Researcher: The surface this nanobody covers on its target, a bacterial plasmid stabilization protein, is a stretch of strands with neighbouring loops and the edge of a helix.

The target sequence is: MSKNYVLDMTNKAFKYLESLENKQCKQVAIKMLSLLRNPYPNDSELLRGHSRYRRVDIGEYRIIYVVEDNVIQILAIGPRNDDAVYKRFL

The starting nanobody is: QVQLQESGGGLVQAGGSLRLSCVASGRTLSDHVMVWFRQAPGKERKFVAAIFETNTDYAESVKGRFTISRDNAKNTVHLQMNSLKPEDTAVYYCHSKNIFSDEEYWGKGTQVTVSS

A model of the two together, with the target as the first chain:
Amino acid sequence: MSKNYVLDMTNKAFKYLESLENKQCKQVAIKMLSLLRNPYPNDSELLRGHSRYRRVDIGEYRIIYVVEDNVIQILAIGPRNDDAVYKRFL
Amino acid sequence: QVQLQESGGGLVQAGGSLRLSCVASGRTLSDHVMVWFRQAPGKERKFVAAIFETNTDYAESVKGRFTISRDNAKNTVHLQMNSLKPEDTAVYYCHSKNIFSDEEYWGKGTQVTVSS
């Protein structure tokens, strides 16, 4: 079934995207736009124990979103908080 | 150190209302999804409602009866529960989950008992 998804974006997420350098901004923007083709890609995960808050990662970045009907709402974009740094220094 | 403390539970007649509060001590949890779960005796813990900034989500069984809200100035999350039913009887837990990391916290729970 084809669906016409639309993308909505919080001001906070837009400002974070705008703050990235050109290469990273393009990389994150393309990943975000790819959700219009498939809002549930194989690398999308639900936040643990929750109903519909989803994440996808690209490079060092994480995109948090929800899908309500045909609207993909980008709620936040930020750095991935891997604990590999903690393991190295602990 | 962050601690979550629920309050506002109690005994109420069916059709009544209660307002739960969850206060986070310590720092602001602005990058957290705040969640209410509930657990009836002998049952698994179940999702009730969540809020991240202004985005809210509800279990189907509580839509239209429960409202989650957040007061960042008081570092508090509320659950307004209206039109309560006996099947709403449970311990209600406040949960906090960082959207970018594995950081999470649980409260100790508050009992809600709805009598017929």

Modeller: All structures and binding outcomes here come from prediction, not from experiment. Numbering runs sequentially along each chain, with no antibody scheme. Substitutions are always in the binder, and the partners they touch belong to the target.

Researcher: In CDR3, Phe100 packs against the target's Arg62, Ile64, Ile77 and Gly78, with backbone hydrogen bonds to Arg62 and Asn81. Is Phe100 to Arg likely to hurt the interaction?

Modeller: Yes, it likely hurts badly. No reliable bound arrangement emerges. A positive charge probably suits neither the isoleucines nor the neighbouring target Arg62.

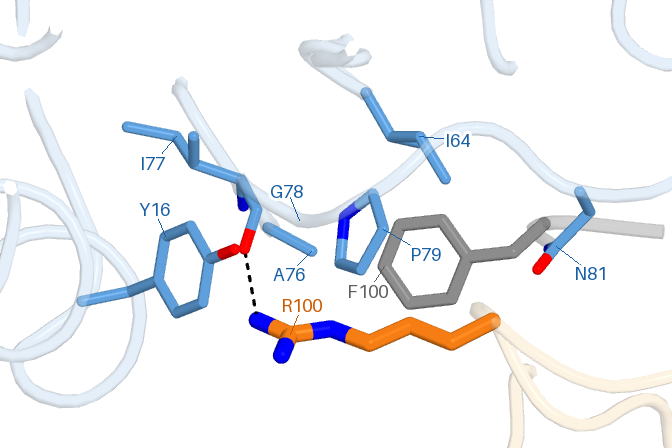
Phe100 to Arg near target Ile64, Ile77 and Gly78, with the old side chain gray, the new one orange and target residues blue. Throughout, dashed lines are the polar contacts of just the one model drawn; only those that persist from model to model count as bonds in the text.

Researcher: In CDR2, Glu53 forms a salt bridge with target Lys12, while Asn55 hydrogen-bonds to Tyr53 and Gln73 and touches Leu75. Tell me if Glu53 to Trp plus Asn55 to Trp compromises predicted binding.

Modeller: Yes, severely, and the complex becomes uncertain. Two bulky rings may crowd a site that had polar partners, though neither substitution can be blamed individually.

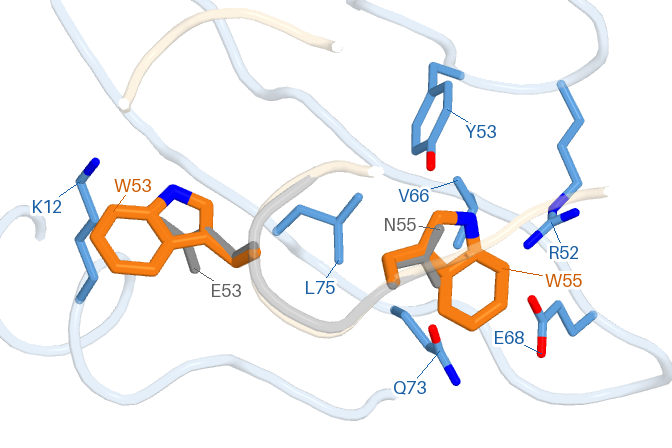
Glu53 to Trp and Asn55 to Trp, overlaid on the earlier pose near target Lys12, Tyr53 and Gln73.

Researcher: Phe52 in CDR2 rests on the target's Tyr53, Leu75 and Ala76. Is binding predicted to be better with Phe52 to Ser?

Modeller: No, far worse, with no dependable placement. Serine is presumably too small and polar to cover that hydrophobic patch.

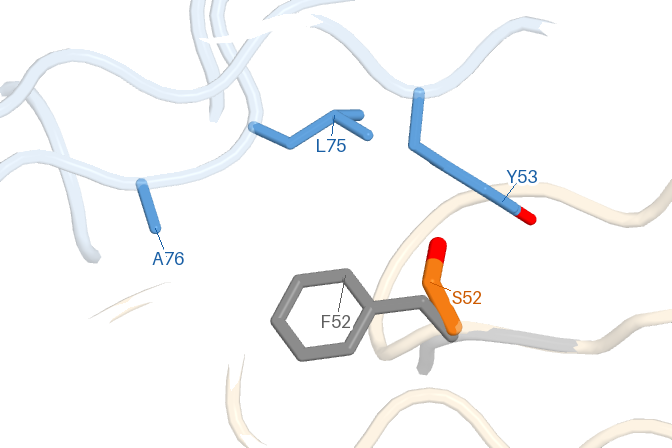
Phe52 to Ser, overlaid on the earlier pose near target Tyr53, Leu75 and Ala76.

Researcher: Asp57 in CDR2 lies against target Arg52 and forms a salt bridge with it. Does Asp57 to Ile reduce the computed affinity?

Modeller: Yes, it seems to fall sharply, and the docking is unresolved. Isoleucine likely leaves that arginine without its countercharge.

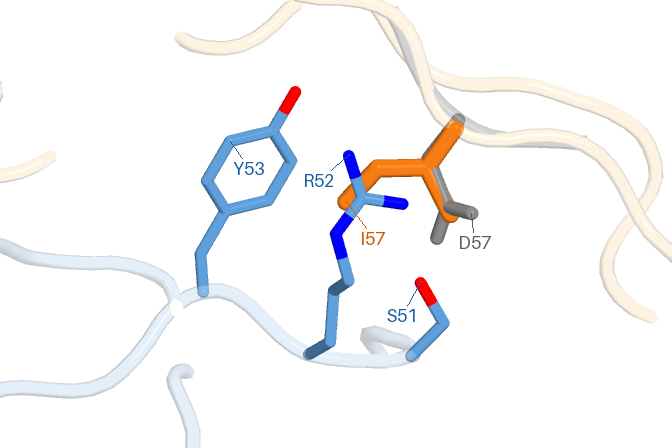
Asp57 to Ile, overlaid on the earlier pose near target Arg52.

Researcher: Back to Phe100, on the target's Ile64 and Ile77. Could Phe100 to Gln give a tighter modelled hold?

Modeller: No, a looser one. Glutamine keeps the backbone bonds and touches target Gly78 and Pro79, but leaves both isoleucines. That suggests the ring's packing matters beyond the backbone bonds.

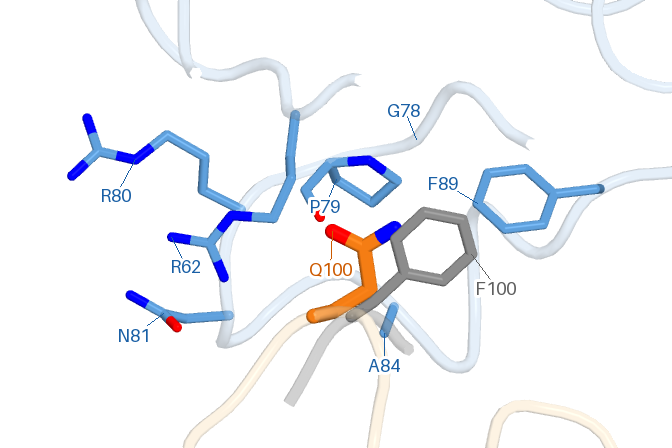
Phe100 to Gln near target Arg62, Gly78, Pro79 and Asn81.

Researcher: Ile99 in CDR3 touches target Ile64. Is the Ile99 to Leu candidate expected to bind less well than the working design?

Modeller: No, it is expected to bind better, and becomes the working design. Leucine keeps target Ile64 and also reaches Leu47, probably because it branches farther from the backbone.

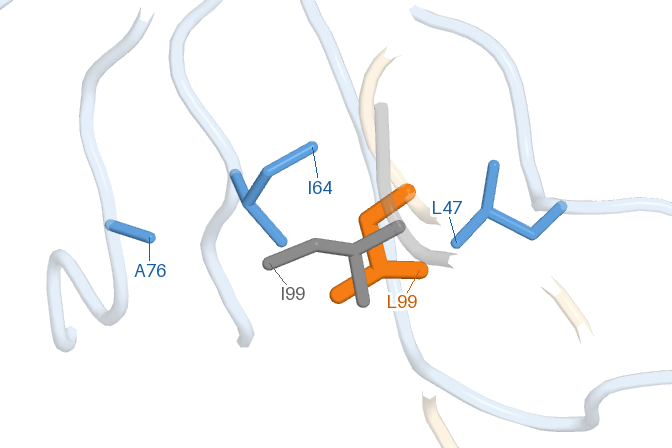
Ile99 to Leu near target Leu47 and Ile64.

Researcher: Phe100 now touches target Ala76 as well as its earlier partners. Is Phe100 to His likely to hurt?

Modeller: Yes, the predicted loss is large, and no convincing complex forms. A smaller, more polar ring apparently cannot stand in for phenylalanine here.

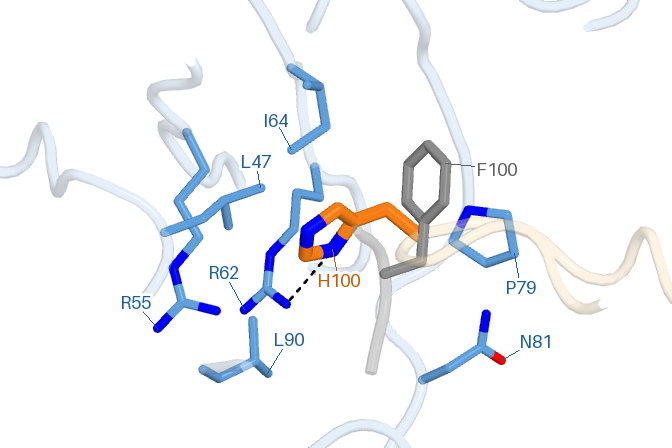
Phe100 to His near target Arg62, Ile64 and Pro79.

Researcher: Asn55 hydrogen-bonds to the target's Arg52, Tyr53 and Gln73, and Phe100 covers the Ile64 patch. Tell me if Asn55 to Asp with Phe100 to Tyr compromises modelled binding.

Modeller: Yes, heavily, leaving the binder's position uncertain. Aspartate loses a hydrogen-bond donor and tyrosine adds a hydroxyl, but this pair alone cannot show which matters.

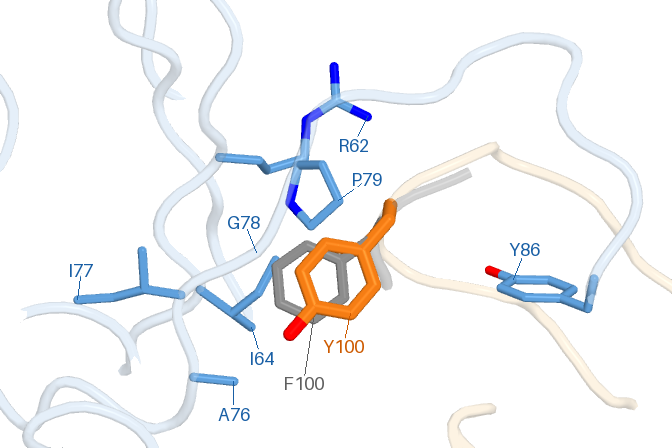
Phe100 to Tyr, one of the paired substitutions, near target Arg62, Ile64 and Ile77.

Researcher: From the same Phe100 contacts, is predicted binding better with Phe100 to Tyr alone?

Modeller: Yes, better, and it is carried forward. Tyrosine keeps the main ring packing and the backbone bond to target Arg62, though not the one to Asn81. Binder Leu99 gains a backbone bond to target Arg55, and binder Phe52 reaches Ile64, while some other contacts lapse. The loop may simply seat better. This also implicates Asp55 in the previous candidate, perhaps through repulsion from target Glu68.

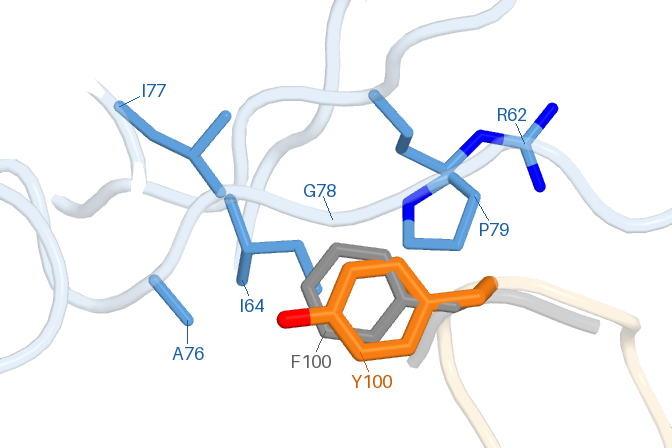
Phe100 to Tyr near target Arg62, Ile64, Ile77 and Gly78.

Researcher: Leu99 packs on the target's Leu47 and Ile64, and its backbone bonds to Arg55 and Arg62. Does Leu99 to Pro reduce predicted affinity?

Modeller: Yes, it seems to drop steeply. Only the Ile64 contact survives at that position. Proline's ring constrains the backbone, probably preventing the shape those bonds need.

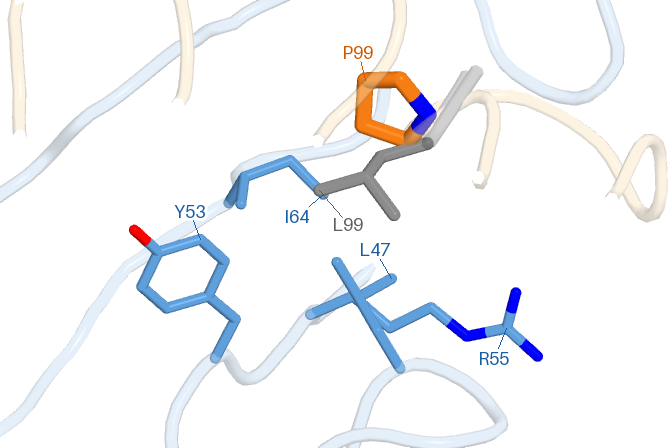
Leu99 to Pro near target Leu47, Arg55 and Ile64.

Researcher: His95 in CDR3 packs against target His50 and hydrogen-bonds to it. Could His95 to Ser tighten the computed hold?

Modeller: No, it loosens greatly. Serine makes no lasting contact, presumably being too short to reach that target loop.

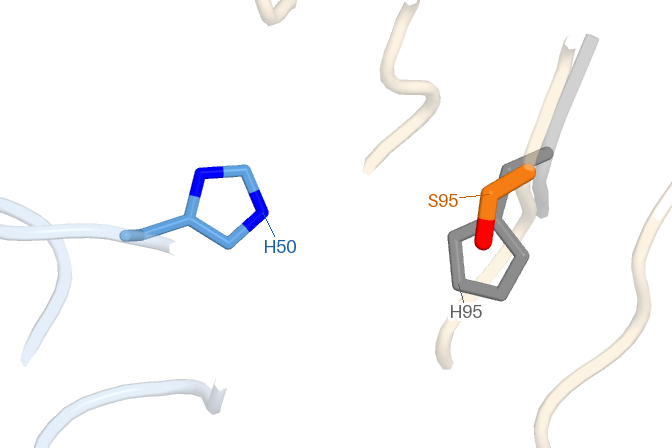
His95 to Ser near target His50.

Researcher: Asn55 bonds to target Tyr53 and packs on it and Leu75, while Ser101 in CDR3 only grazes Arg62, Asn81 and Ala84. Is Asn55 to Ala with Ser101 to Thr predicted to bind less well?

Modeller: No, about as well, so the working design stays. Alanine retains the backbone bond and the Leu75 contact, and threonine touches target Asn81 and Asp82. Either the asparagine side chain is dispensable or other gains offset its loss.

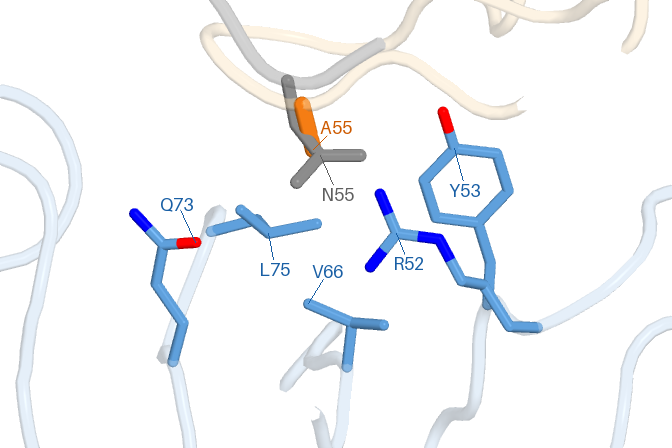
Asn55 to Ala, one of the paired substitutions, near target Tyr53 and Leu75.

Researcher: Thr54 in CDR2 has no stable partner, and Ser101 still only brushes the target. Is Thr54 to Arg with Ser101 to Thr likely to hurt?

Modeller: No, it should actually help, and both join the working design. Neither new residue makes a steady contact, but binder Asn55 gains hydrogen bonds to target Glu68 and Gln73, and binder Glu53 packs on Leu75. The effect may be indirect, and neither substitution can take sole credit.

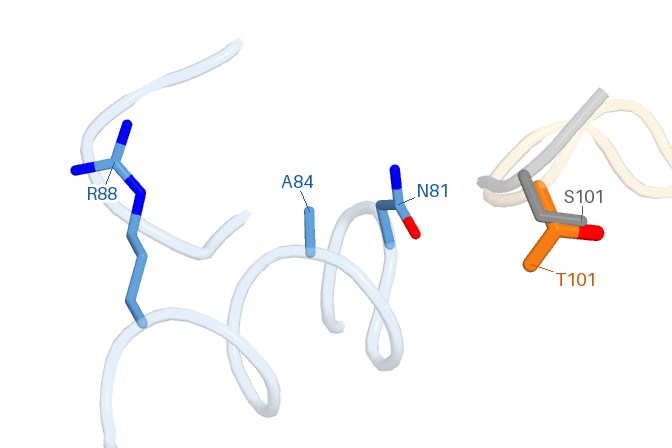
Ser101 to Thr, one of the paired substitutions, near target Asn81 and Ala84.

Researcher: Asp102 in CDR3 forms a salt bridge with target Arg55. Tell me if Asp102 to Glu compromises predicted binding.

Modeller: Yes, it weakens it. The bridge persists, while binder Asn55 loses its bond to target Glu68. The extra length may shift the binder, but the contacts offer no clear explanation.

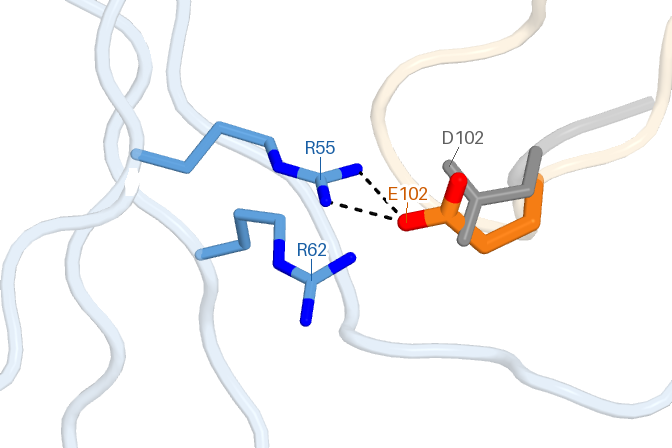
Asp102 to Glu near target Arg55 and Arg62.

Researcher: Leu99 and Tyr100 both pack on target Ile64 and make backbone bonds to Arg62. Is modelled binding better with Leu99 to Phe plus Tyr100 to Lys?

Modeller: No, far worse, without a trustworthy complex. Lysine may repeat arginine's problem at 100, and phenylalanine may be too bulky, but their effects cannot be separated.

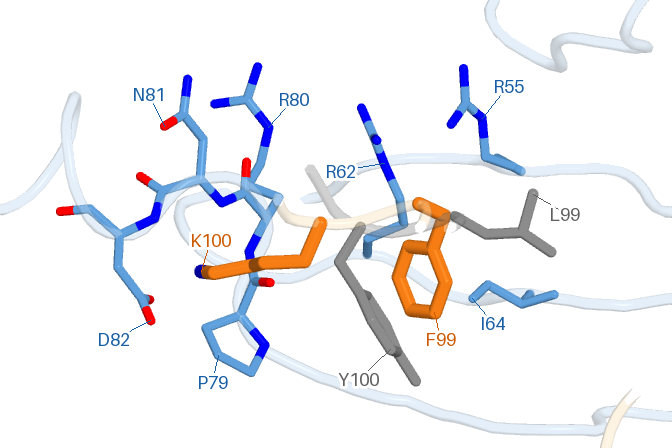
Leu99 to Phe and Tyr100 to Lys, overlaid on the earlier pose near target Arg55, Arg62 and Ile64.

Researcher: Phe52 covers the target's Tyr53, Ile64, Leu75 and Ala76, and Thr56 bonds to Arg52 through its backbone. Does Phe52 to Leu with Thr56 to Ala reduce expected affinity?

Modeller: Yes, it seems to decrease. Alanine keeps the backbone bond, but leucine reaches only target Tyr53 and Leu75. Reduced coverage is a plausible cause, although the pairing leaves that unproven.

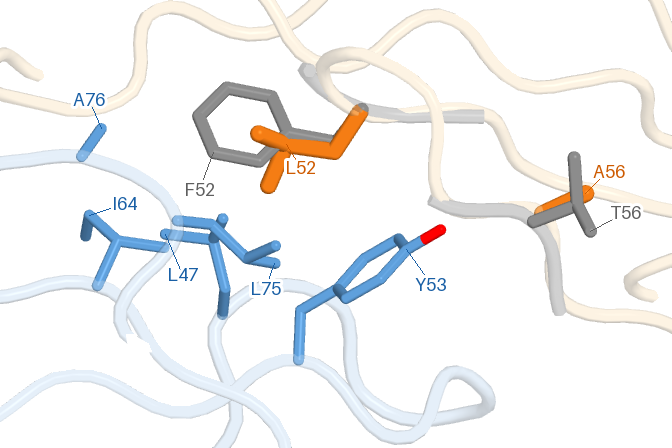
Phe52 to Leu with Thr56 to Ala, near target Tyr53, Ile64, Leu75 and Ala76.

Researcher: Leu99 still touches target Ile64, with backbone bonds to Arg55 and Arg62. Could reverting Leu99 to Ile give a tighter predicted hold?

Modeller: No, a much looser one. The Ile64 contact stays, but both backbone bonds go. Branching next to the backbone probably disfavors this loop shape.

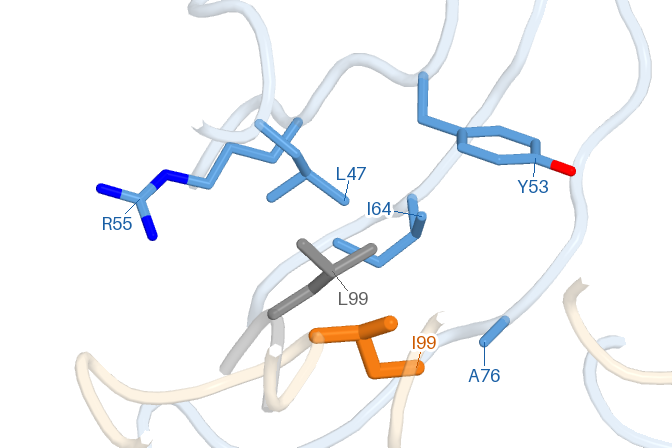
Leu99 to Ile near target Leu47, Arg55 and Ile64.

Researcher: Given those same leucine contacts, is the Leu99 to Gln candidate predicted to bind less well than the working design?

Modeller: Yes, much less well, with no settled position on the target. Glutamine is similar in size, so its polar tip is the likely mismatch beside target Ile64.

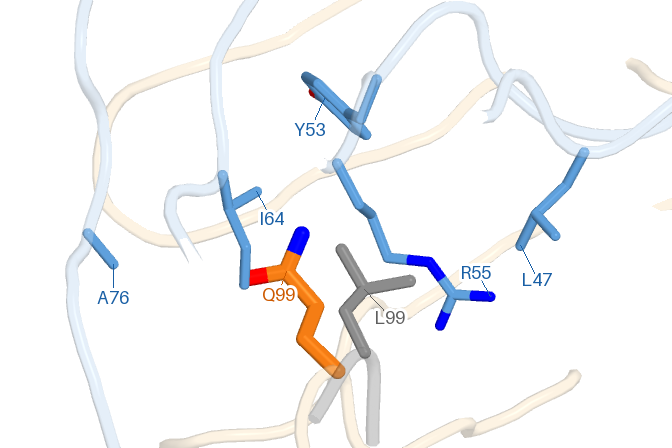
Leu99 to Gln, overlaid on the earlier pose near target Leu47, Arg55 and Ile64.

Researcher: Which design comes out best overall?

Modeller: The one carrying Thr54 to Arg, Ile99 to Leu, Phe100 to Tyr and Ser101 to Thr. It is predicted to bind far better than the start, with a confidently modelled interface.

Its sequence is: QVQLQESGGGLVQAGGSLRLSCVASGRTLSDHVMVWFRQAPGKERKFVAAIFERNTDYAESVKGRFTISRDNAKNTVHLQMNSLKPEDTAVYYCHSKNLYTDEEYWGKGTQVTVSS

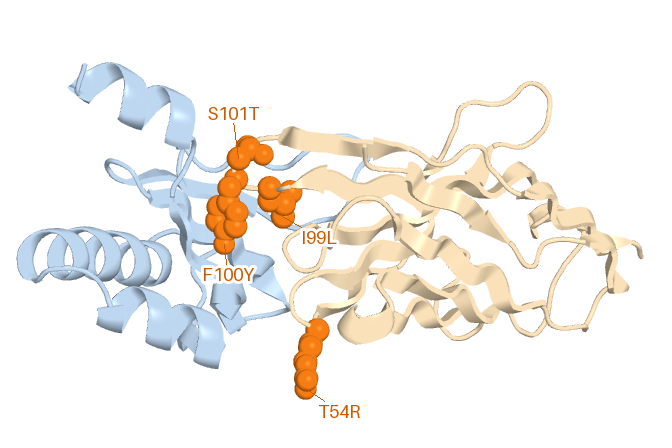
The whole final complex, with the target pale blue, the binder pale orange and side chains that differ from the start as orange spheres.

Researcher: What does this target want from a binder?

Modeller: The predictions favor hydrophobic cover around the target's Ile64, supplied by binder Phe52, Leu99 and Tyr100. Position 52 does best with its aromatic ring. Position 99 prefers leucine, which seems to combine nonpolar packing with backbone bonds to target Arg55 and Arg62. Position 100 prefers tyrosine, then phenylalanine.

Around that core, they favor polar partners: binder His95 for target His50, Asp57 for Arg52, and aspartate over glutamate at 102 for Arg55. Binder Glu53 pairs with target Lys12, and Asn55 with Tyr53, Glu68 and Gln73, though the evidence for needing those two side chains is weaker. Binder Arg54 and Thr101 are supported only as a pair.

The predictions argue against serine at binder positions 52 or 95, isoleucine at 57, aspartate at 55, and paired tryptophans at 53 and 55. They also disfavor proline, isoleucine or glutamine at 99, and arginine, histidine or glutamine at 100.